Interviewer: The target is RsmD, a 16S rRNA methyltransferase from Mycoplasmopsis synoviae: MLRVIAGKYRNRKVNQPSKETTRSTIEKIREAIFSSIAFKLPDKSFLDLFSGSGIWSIEASSRGASQVVGIEKDRKAYKIILENINSIKIDNISIKNIDAMEFIKNNTMVFDFIFIDPPFIRYDYINDSLKFIQENKSLNEDGEIILHTDDYRQVVVPEKLKIYKEKRYGKKFIYFIVWK

The starting binder is a nanobody, numbered sequentially along its chain: QVQLVESGGGLVQAGGSLRLSCAASGRTRRIRAFGWFRQAPGKEREIVGAIPRIIGKAYYADSVRGRVTISRDYAQNTVYLQMNSLKPEDTAVYYCAAGRSGLKELLLRRDSYDYWGQGTQVTVSS

This is the structural model for those sequences.
């Protein structure tokens, strides 16, 4: 069971689907990410592209994002996310039960923050998502992509995007990516 | 900047229906909500309802609840106001507005809206 770290839903519990993760450090990484964007996040839009448990979507809402979209293709996980959102009574998260790659390939919406954390070493998902975001201009001019990966050497940043900040937590890398 | 253009106004009989459209253009990247307002002759401009730009439901003033529906089309940068069961007291100039806040607590506040259309006249005859 996961916990909302800060904001208006602080300490609320979030049931998680069967997601393979070893991470007692996941809470530390989530705190580090949201702390580094805390000043910018209020009243912004946030896309949780590989939503999983929905904890990133819920934390973003808790910390003041005004509009949050989460994507989760697994139907069981999707239903658990909806149950958590309803239990907490969150009214500004929309979870879409659709494949993340289909969503981002065809996306016409513009987000201030895009979080990318695909399952199990799917570096192809990382790289294709970055490419589609660039092509479709899914990221706002002042927006940031937040990328979580365990192997930075697999990441290919498209021509118009750049990494401006990196954080490392053991074998985990967090990249903050913006327009050049 | 942001330009808002309303359309769909006109003369309608009491009990009738009317659909207003508002097209946004220009630098819309910071727009996070749309609102519909109206101003009857001799009265203050008042909120009709509002909707967040990306996701979420619309919110309505009590005076029109149950008779109006606001919807959006993100791809077309367009927001709509469907009005049903119109009454003579609905006669007003209707304004589209756009704001940079998507917080539900601010959606029905006039001071949350930075950009305004020129308005479209709706006249409801008895």
């Amino acid at each position: 069971m996961l916990r909302v770290i800060a904001g208006k839903y602080r300490n609320r519990k979030v049931n998680q689907p069967s997601k393979e993760t070893t991470r007692s450090t996941i809470e530390k990484i989530r705190e580090a990410i949201f702390s580094s964007i805390a000043f910018k996040l209020p009243d912004k839009s946030f896309l949780d592209l590989f939503s999983g448990s929905g904890i990133w979507s819920i934390e973003a809402s808790s910390r003041g994002a005004s509009q949050v979209v989460g994507i989760e293709k697994d139907r069981k996980a999707y239903k658990i996310i909806l149950e958590n959102i309803n239990s907490i009574k969150i009214d500004n998260i929309s979870i879409k039960n659709i494949d993340a790659m289909e969503f981002i390939k065809n996306n016409t919406m513009v987000f201030d923050f895009i979080f990318i954390d695909p399952p199990f070493i799917r570096y192809d998902y990382i790289n294709d998502s970055l490419k589609f975001i660039q092509e479709n201009k899914s990221l706002n001019e002042d927006g940031e992509i937040i990328l979580h990966t365990d192997d930075y050497r697999q990441v290919v940043v498209p021509e118009k995007l750049k990494i401006y900040k990196e954080k490392r937590y053991g074998k985990k890398f967090i990249y903050f990516i913006v327009w050049k | 900047q942001v330009q808002l253009v309303e359309s769909g106004g006109g003369l309608v009989q009491a009990g009738g229906s009317l659909r207003l459209s508002c097209a946004a253009s220009g630098r819309t990247r910071r727009i996070r909500a749309f609102g519909w307002f109206r101003q009857a002759p001799g009265k203050e401009r008042e909120i009709v309802g509002a909707i967040p730009r990306i996701i979420g439901k619309a919110y309505y003033a009590d005076s029109v609840r149950g008779r109006v529906t606001i919807s959006r089309d993100y791809a077309q940068n367009t927001v709509y106001l469907q009005m049903n069961s119109l009454k003579p007291e609905d006669t007003a100039v209707y304004y589209c507005a756009a704001g940079r806040s998507g917080l539900k607590e601010l959606l029905l506040r006039r001071d949350s809206y930075d950009y305004w259309g020129q308005g479209t006249q709706v006249t409801v005859s008895s």

How does it sit?

Designer: Every structure and outcome here is computed, not measured. CDR2 residues Arg53, Ile54 and Ile55 hydrogen-bond through their backbones to Gln67, on a target strand. In CDR1, Arg27, Arg30 and Arg32 form salt bridges with target Glu141, Asp142 and Asp112. CDR3 reaches target loop residues Asp43 and Asp91, while framework Tyr74 rests against target Thr108 and Met109.

Interviewer: What do I55L and S101W do in the opening round?

Designer: They are predicted to be very harmful. Ile55 normally nestles against target Gln67 and Asn92 through Ser94, and Ser101 hydrogen-bonds to target Asp43. The variant cannot be placed reliably, and neither change can be singled out.

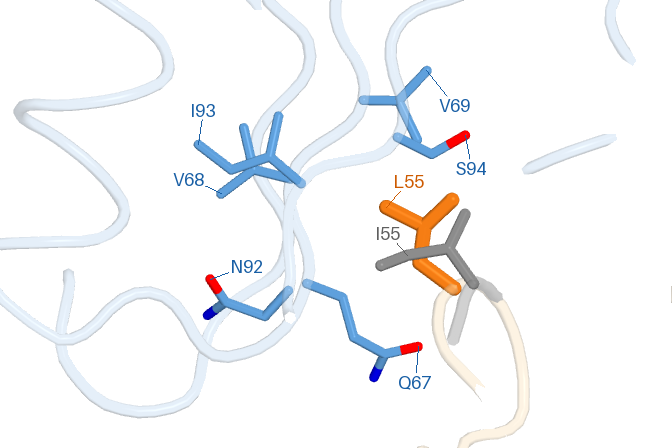
I55L overlaid on the earlier pose, with the old side chain gray, the new one orange, and target residues including Gln67 and Asn92 blue. Throughout, dashed lines are the polar contacts of just the one model drawn; the text counts only contacts that most of the models share.

Interviewer: And I54H, S101K and G102T?

Designer: Also very harmful in the prediction, leaving no dependable pose. Together they may disturb both Ile54's packing against target Gln67 and the hydrogen bonds from Ser101 and Gly102 to target Asp43.

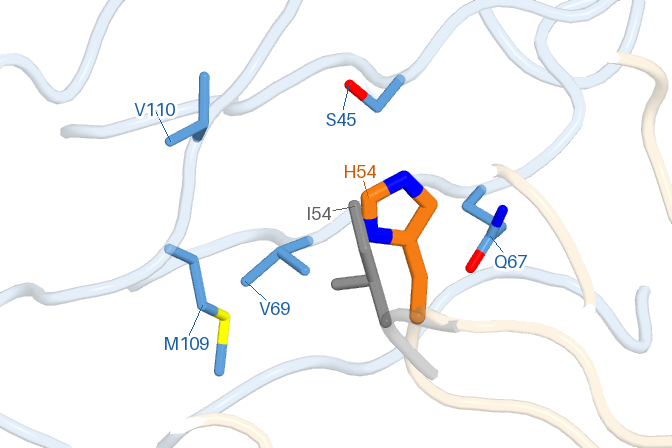
I54H overlaid on the earlier pose, near target Gln67 and Met109.

Interviewer: What about R32P with K104H?

Designer: The predicted harm is large, and the binder's placement becomes uncertain. Arg32 and Lys104 pair with target Asp112 and Asp91. Proline and a mostly neutral histidine are unlikely to replace those salt bridges.

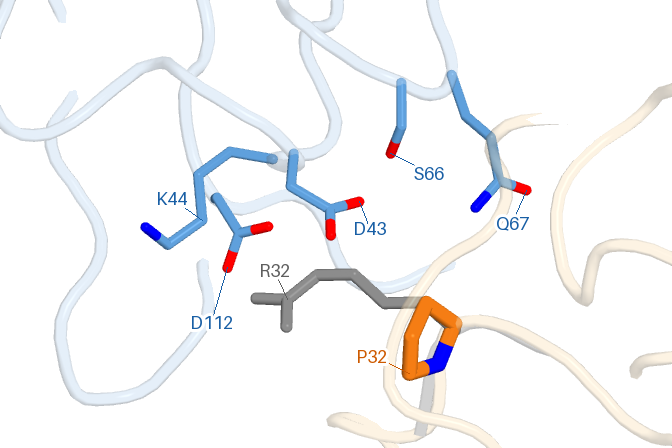
R32P overlaid on the earlier pose, near target Asp43, Gln67 and Asp112.

Interviewer: How do R53K and Y59F fare?

Designer: This CDR2 pair is predicted to be harmful. Lys53 only grazes target Gln67, where arginine makes a backbone hydrogen bond, and Phe59 loses tyrosine's faint contact with target Asp91.

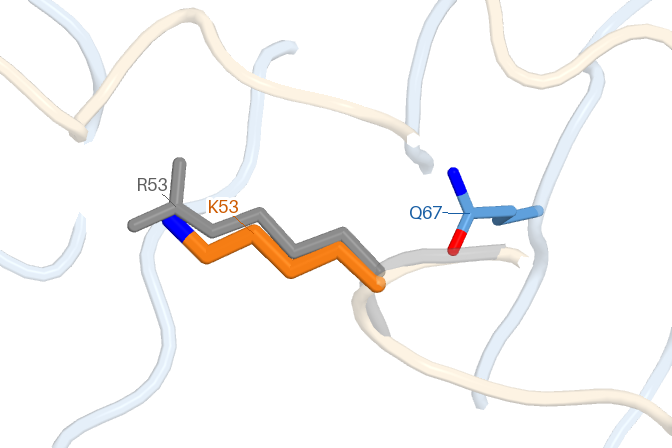
R53K beside target Gln67.

Interviewer: Suppose R53K comes with S101R instead?

Designer: Again the prediction is harmful. Arg101 trades serine's hydrogen bond for a salt bridge to target Asp43, and binder Ile54 reaches target Met109. But Lys53 again lacks the backbone bond, which may outweigh those gains.

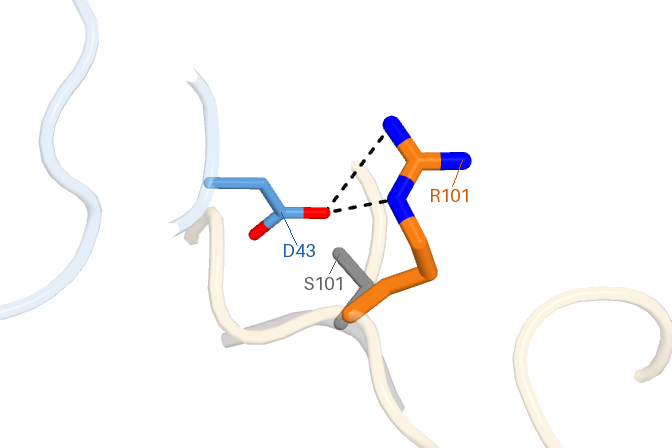
S101R beside target Asp43.

Interviewer: What happens with K104I, L106K and R110Q?

Designer: These CDR3 changes are predicted to be helpful, and the variant replaces the start as the incumbent. Ile104 lies against target Asp91, giving up lysine's salt bridge. Positions 106 and 110 have no lasting target contact before or after. Exposed salt bridges often contribute little because water competes for the charges, but the contacts don't explain the gain.

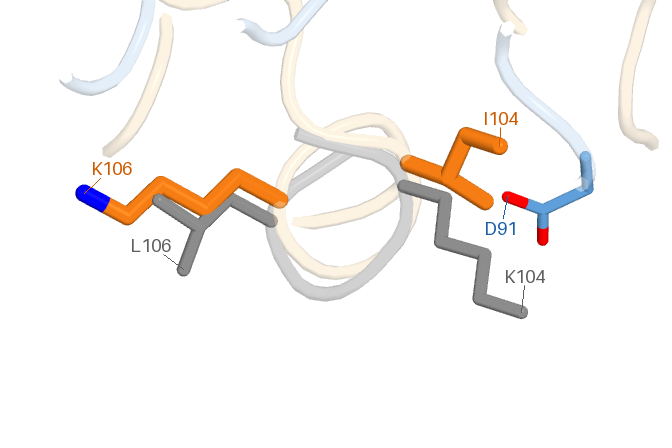
K104I and L106K, with target Asp91.

Interviewer: And P52L with G102P on that background?

Designer: The combination is predicted to be harmful. Leu52 in CDR2 keeps proline's packing against target Gln67, but binder positions 102 and 32 both lose hydrogen bonds to target Asp43. Proline has no backbone NH and stiffens a loop, which could explain the loss at 102.

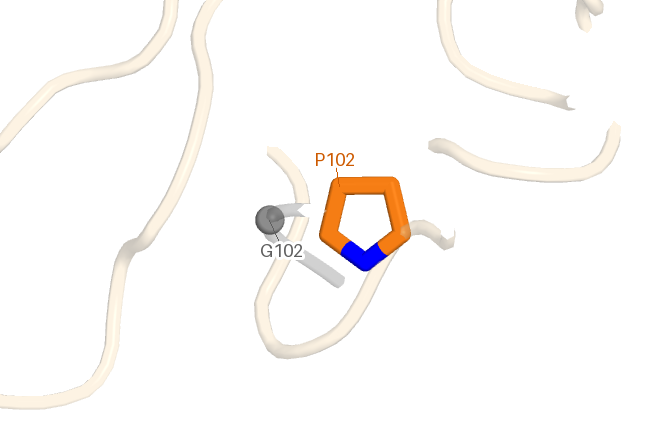
G102P, with the old binder overlaid on the new pose.

Interviewer: What does R53L do alone?

Designer: It is predicted to be helpful and is carried forward. The incumbent's Arg53 only brushes target Gln67, whereas Leu53 restores the backbone hydrogen bond, and binder Ile54 gains target Met109. Binder Arg29 shifts from target Asn140 and Glu141 to Val110 and Lys137, while binder Arg32 loses its bond to target Asp43. Leucine may seat CDR2 better than the long, charged arginine or lysine.

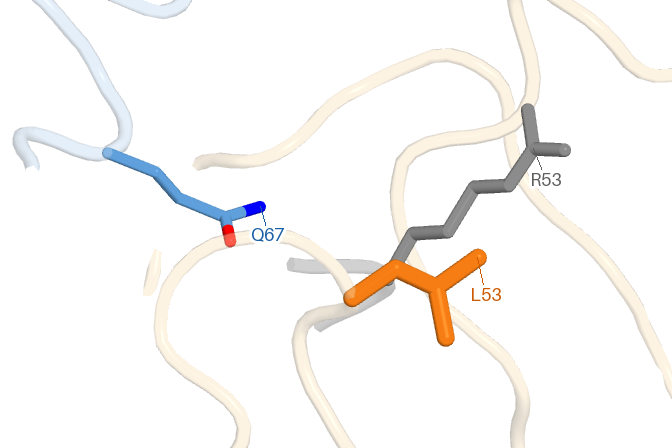
R53L beside target Gln67.

Interviewer: How about S101V, G102Y and L103P?

Designer: They come out as very harmful, with no trustworthy predicted pose. All three original residues touch target Asp43, and Gly102 now also bonds to target Gln67. Removing a hydroxyl, adding bulk and constraining the backbone probably spoils that fit.

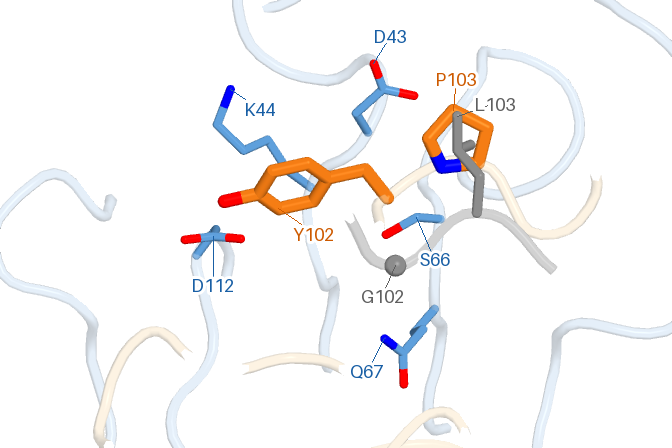
G102Y and L103P near target Asp43, Ser66 and Gln67.

Interviewer: What if P52L is paired with L108M?

Designer: That round is predicted to be helpful, giving a new incumbent. Leu52 presses against target Gln67, which Pro52 by now scarcely reaches. Binder Tyr74 regains its contacts with target Thr108 through Val110, though binder Gly102 loses its Gln67 bond. Position 108 of the binder has no stable contact either way, so better packing at 52 is a plausible cause, but it isn't isolated.

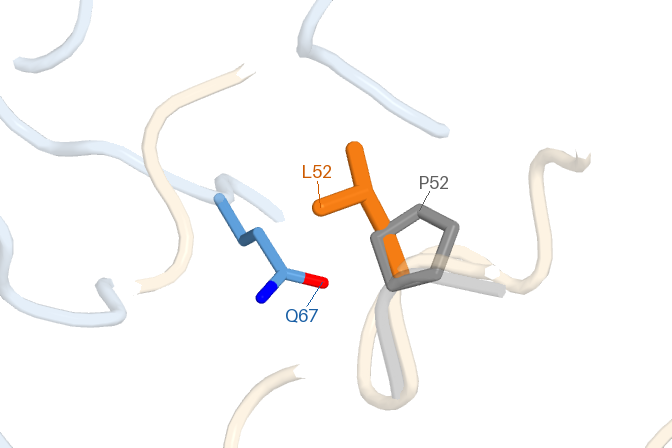
P52L beside target Gln67.

Interviewer: Where do I54Y and S101E lead?

Designer: To a very harmful predicted result. Tyr54 touches more than isoleucine does, adding target Ser45 and Val110. Yet Glu101 loses serine's hydrogen bond to target Asp43, perhaps through charge repulsion. The binder also loses Arg30's salt bridge and backbone-directed bonds from Arg29 and Tyr74. More contact at one position needn't improve the whole interface.

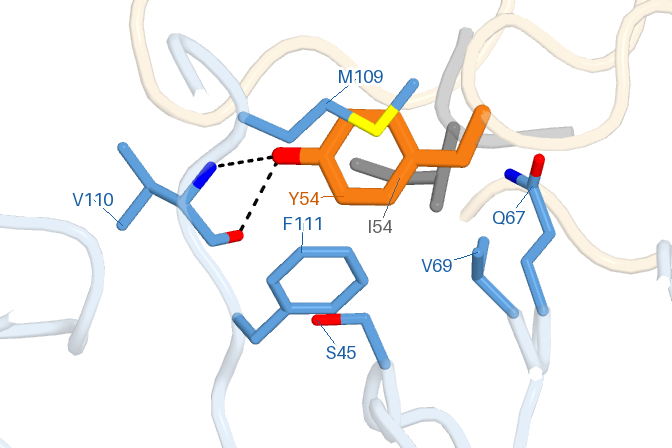
I54Y among target Ser45, Gln67, Met109, Val110 and Phe111.

Interviewer: And G102K by itself?

Designer: That single change is predicted to be very harmful. Glycine's backbone bonds to target Asp43, but with lysine no convincing pose emerges, despite the complementary charge. The loop probably needs glycine's small size or backbone freedom.

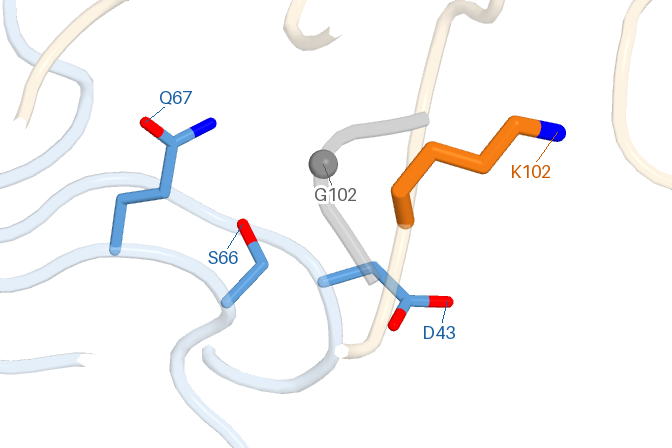
G102K near target Asp43, Ser66 and Gln67.

Interviewer: What about G102N with L103V?

Designer: The prediction is strongly harmful. Asn102 bonds to target Ser66 instead of Asp43, and Val103 retains little of leucine's packing against those two. Binder Ser101 also loses its hydrogen bond, and Ile104 its contact with target Asp91, suggesting that the disturbance spreads along CDR3.

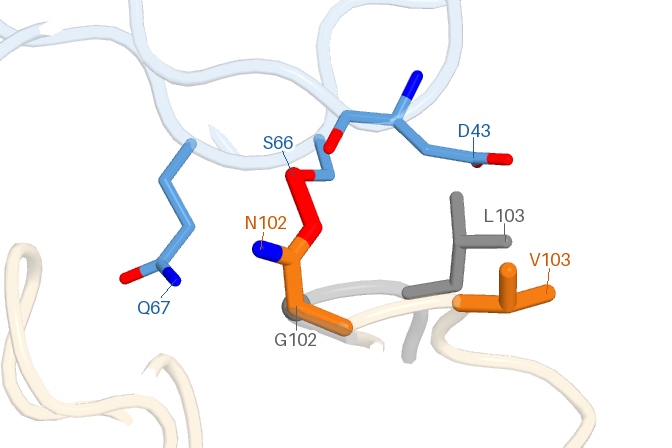
G102N and L103V near target Asp43 and Ser66.

Interviewer: How does I55T compare with the incumbent?

Designer: It is predicted to be harmful. Thr55 keeps the backbone bond to target Gln67 but no longer lies against target Asn92, and binder Arg29 loses its bond to target Leu139. The smaller, polar side chain seems to cover this patch less well.

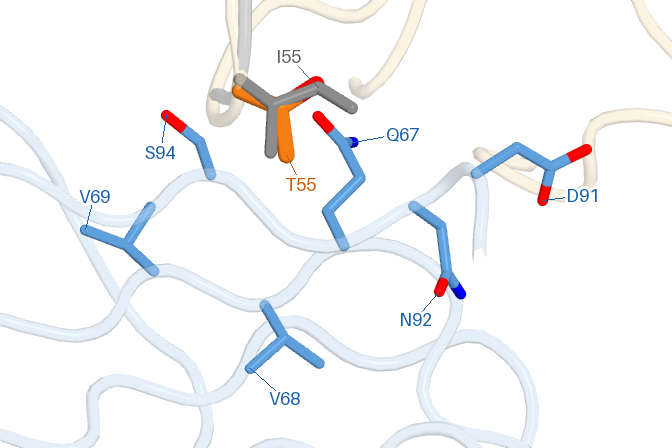
I55T near target Gln67, Asn92 and Ser94.

Interviewer: And R29K, K57S and G102T?

Designer: Together they are predicted to be very harmful, and the binder sits differently. Lys29 loses arginine's contacts with target Val110, Lys137 and Leu139. Ser57 in CDR2 loses lysine's bond to the backbone of target Asp91. Position 102 leaves target Asp43 for Asp91 through Ile93, apparently without compensating.

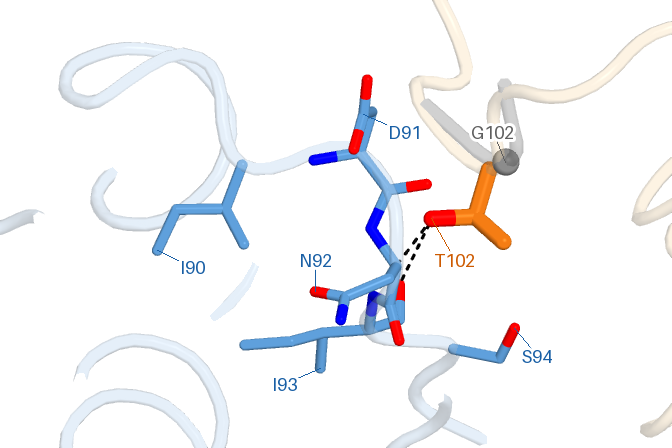
G102T near target Asp91, Asn92 and Ile93, with the old binder overlaid on the new pose.

Interviewer: Which design is best overall?

Designer: The one carrying P52L, R53L, K104I, L106K, L108M and R110Q. It is predicted to be far better than the start, with a confidently modelled interface: QVQLVESGGGLVQAGGSLRLSCAASGRTRRIRAFGWFRQAPGKEREIVGAILLIIGKAYYADSVRGRVTISRDYAQNTVYLQMNSLKPEDTAVYYCAAGRSGLIEKLMRQDSYDYWGQGTQVTVSS

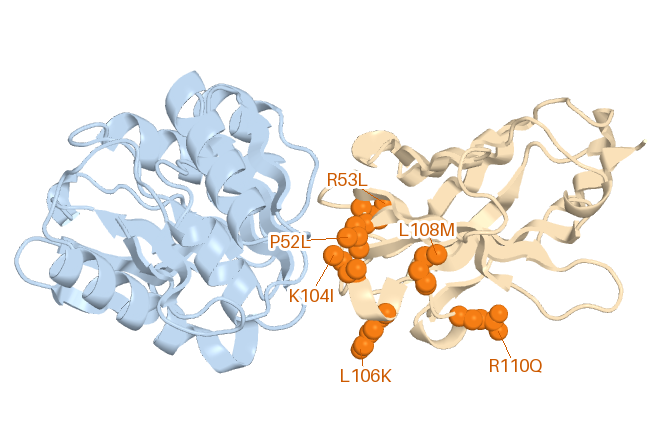
The final complex, with the target pale blue, the binder pale orange and the changed side chains as orange spheres.

Interviewer: So what does this target want from a binder?

Designer: The predictions favor a hydrophobic CDR2 stretch, Leu52, Leu53, Ile54 and Ile55, whose backbone bonds to target Gln67. In CDR3 they favor Ser101's small hydroxyl, glycine at 102 and leucine at 103 around target Asp43, while position 104 can do without a charge. Around that core, the best design keeps Arg30 and Arg32 for target Asp142 and Asp112, Arg29 and Lys57 for target backbone groups, and aromatic Tyr74 against target Thr108 and Met109.

The clearest thing to avoid is replacing Gly102: every variant that does so is predicted to be worse, though only lysine is tested alone. Threonine at 55 is also disfavored. Lysine at 53, proline at 32 and replacements at 54 or 101 look risky, but that evidence comes only from combined changes.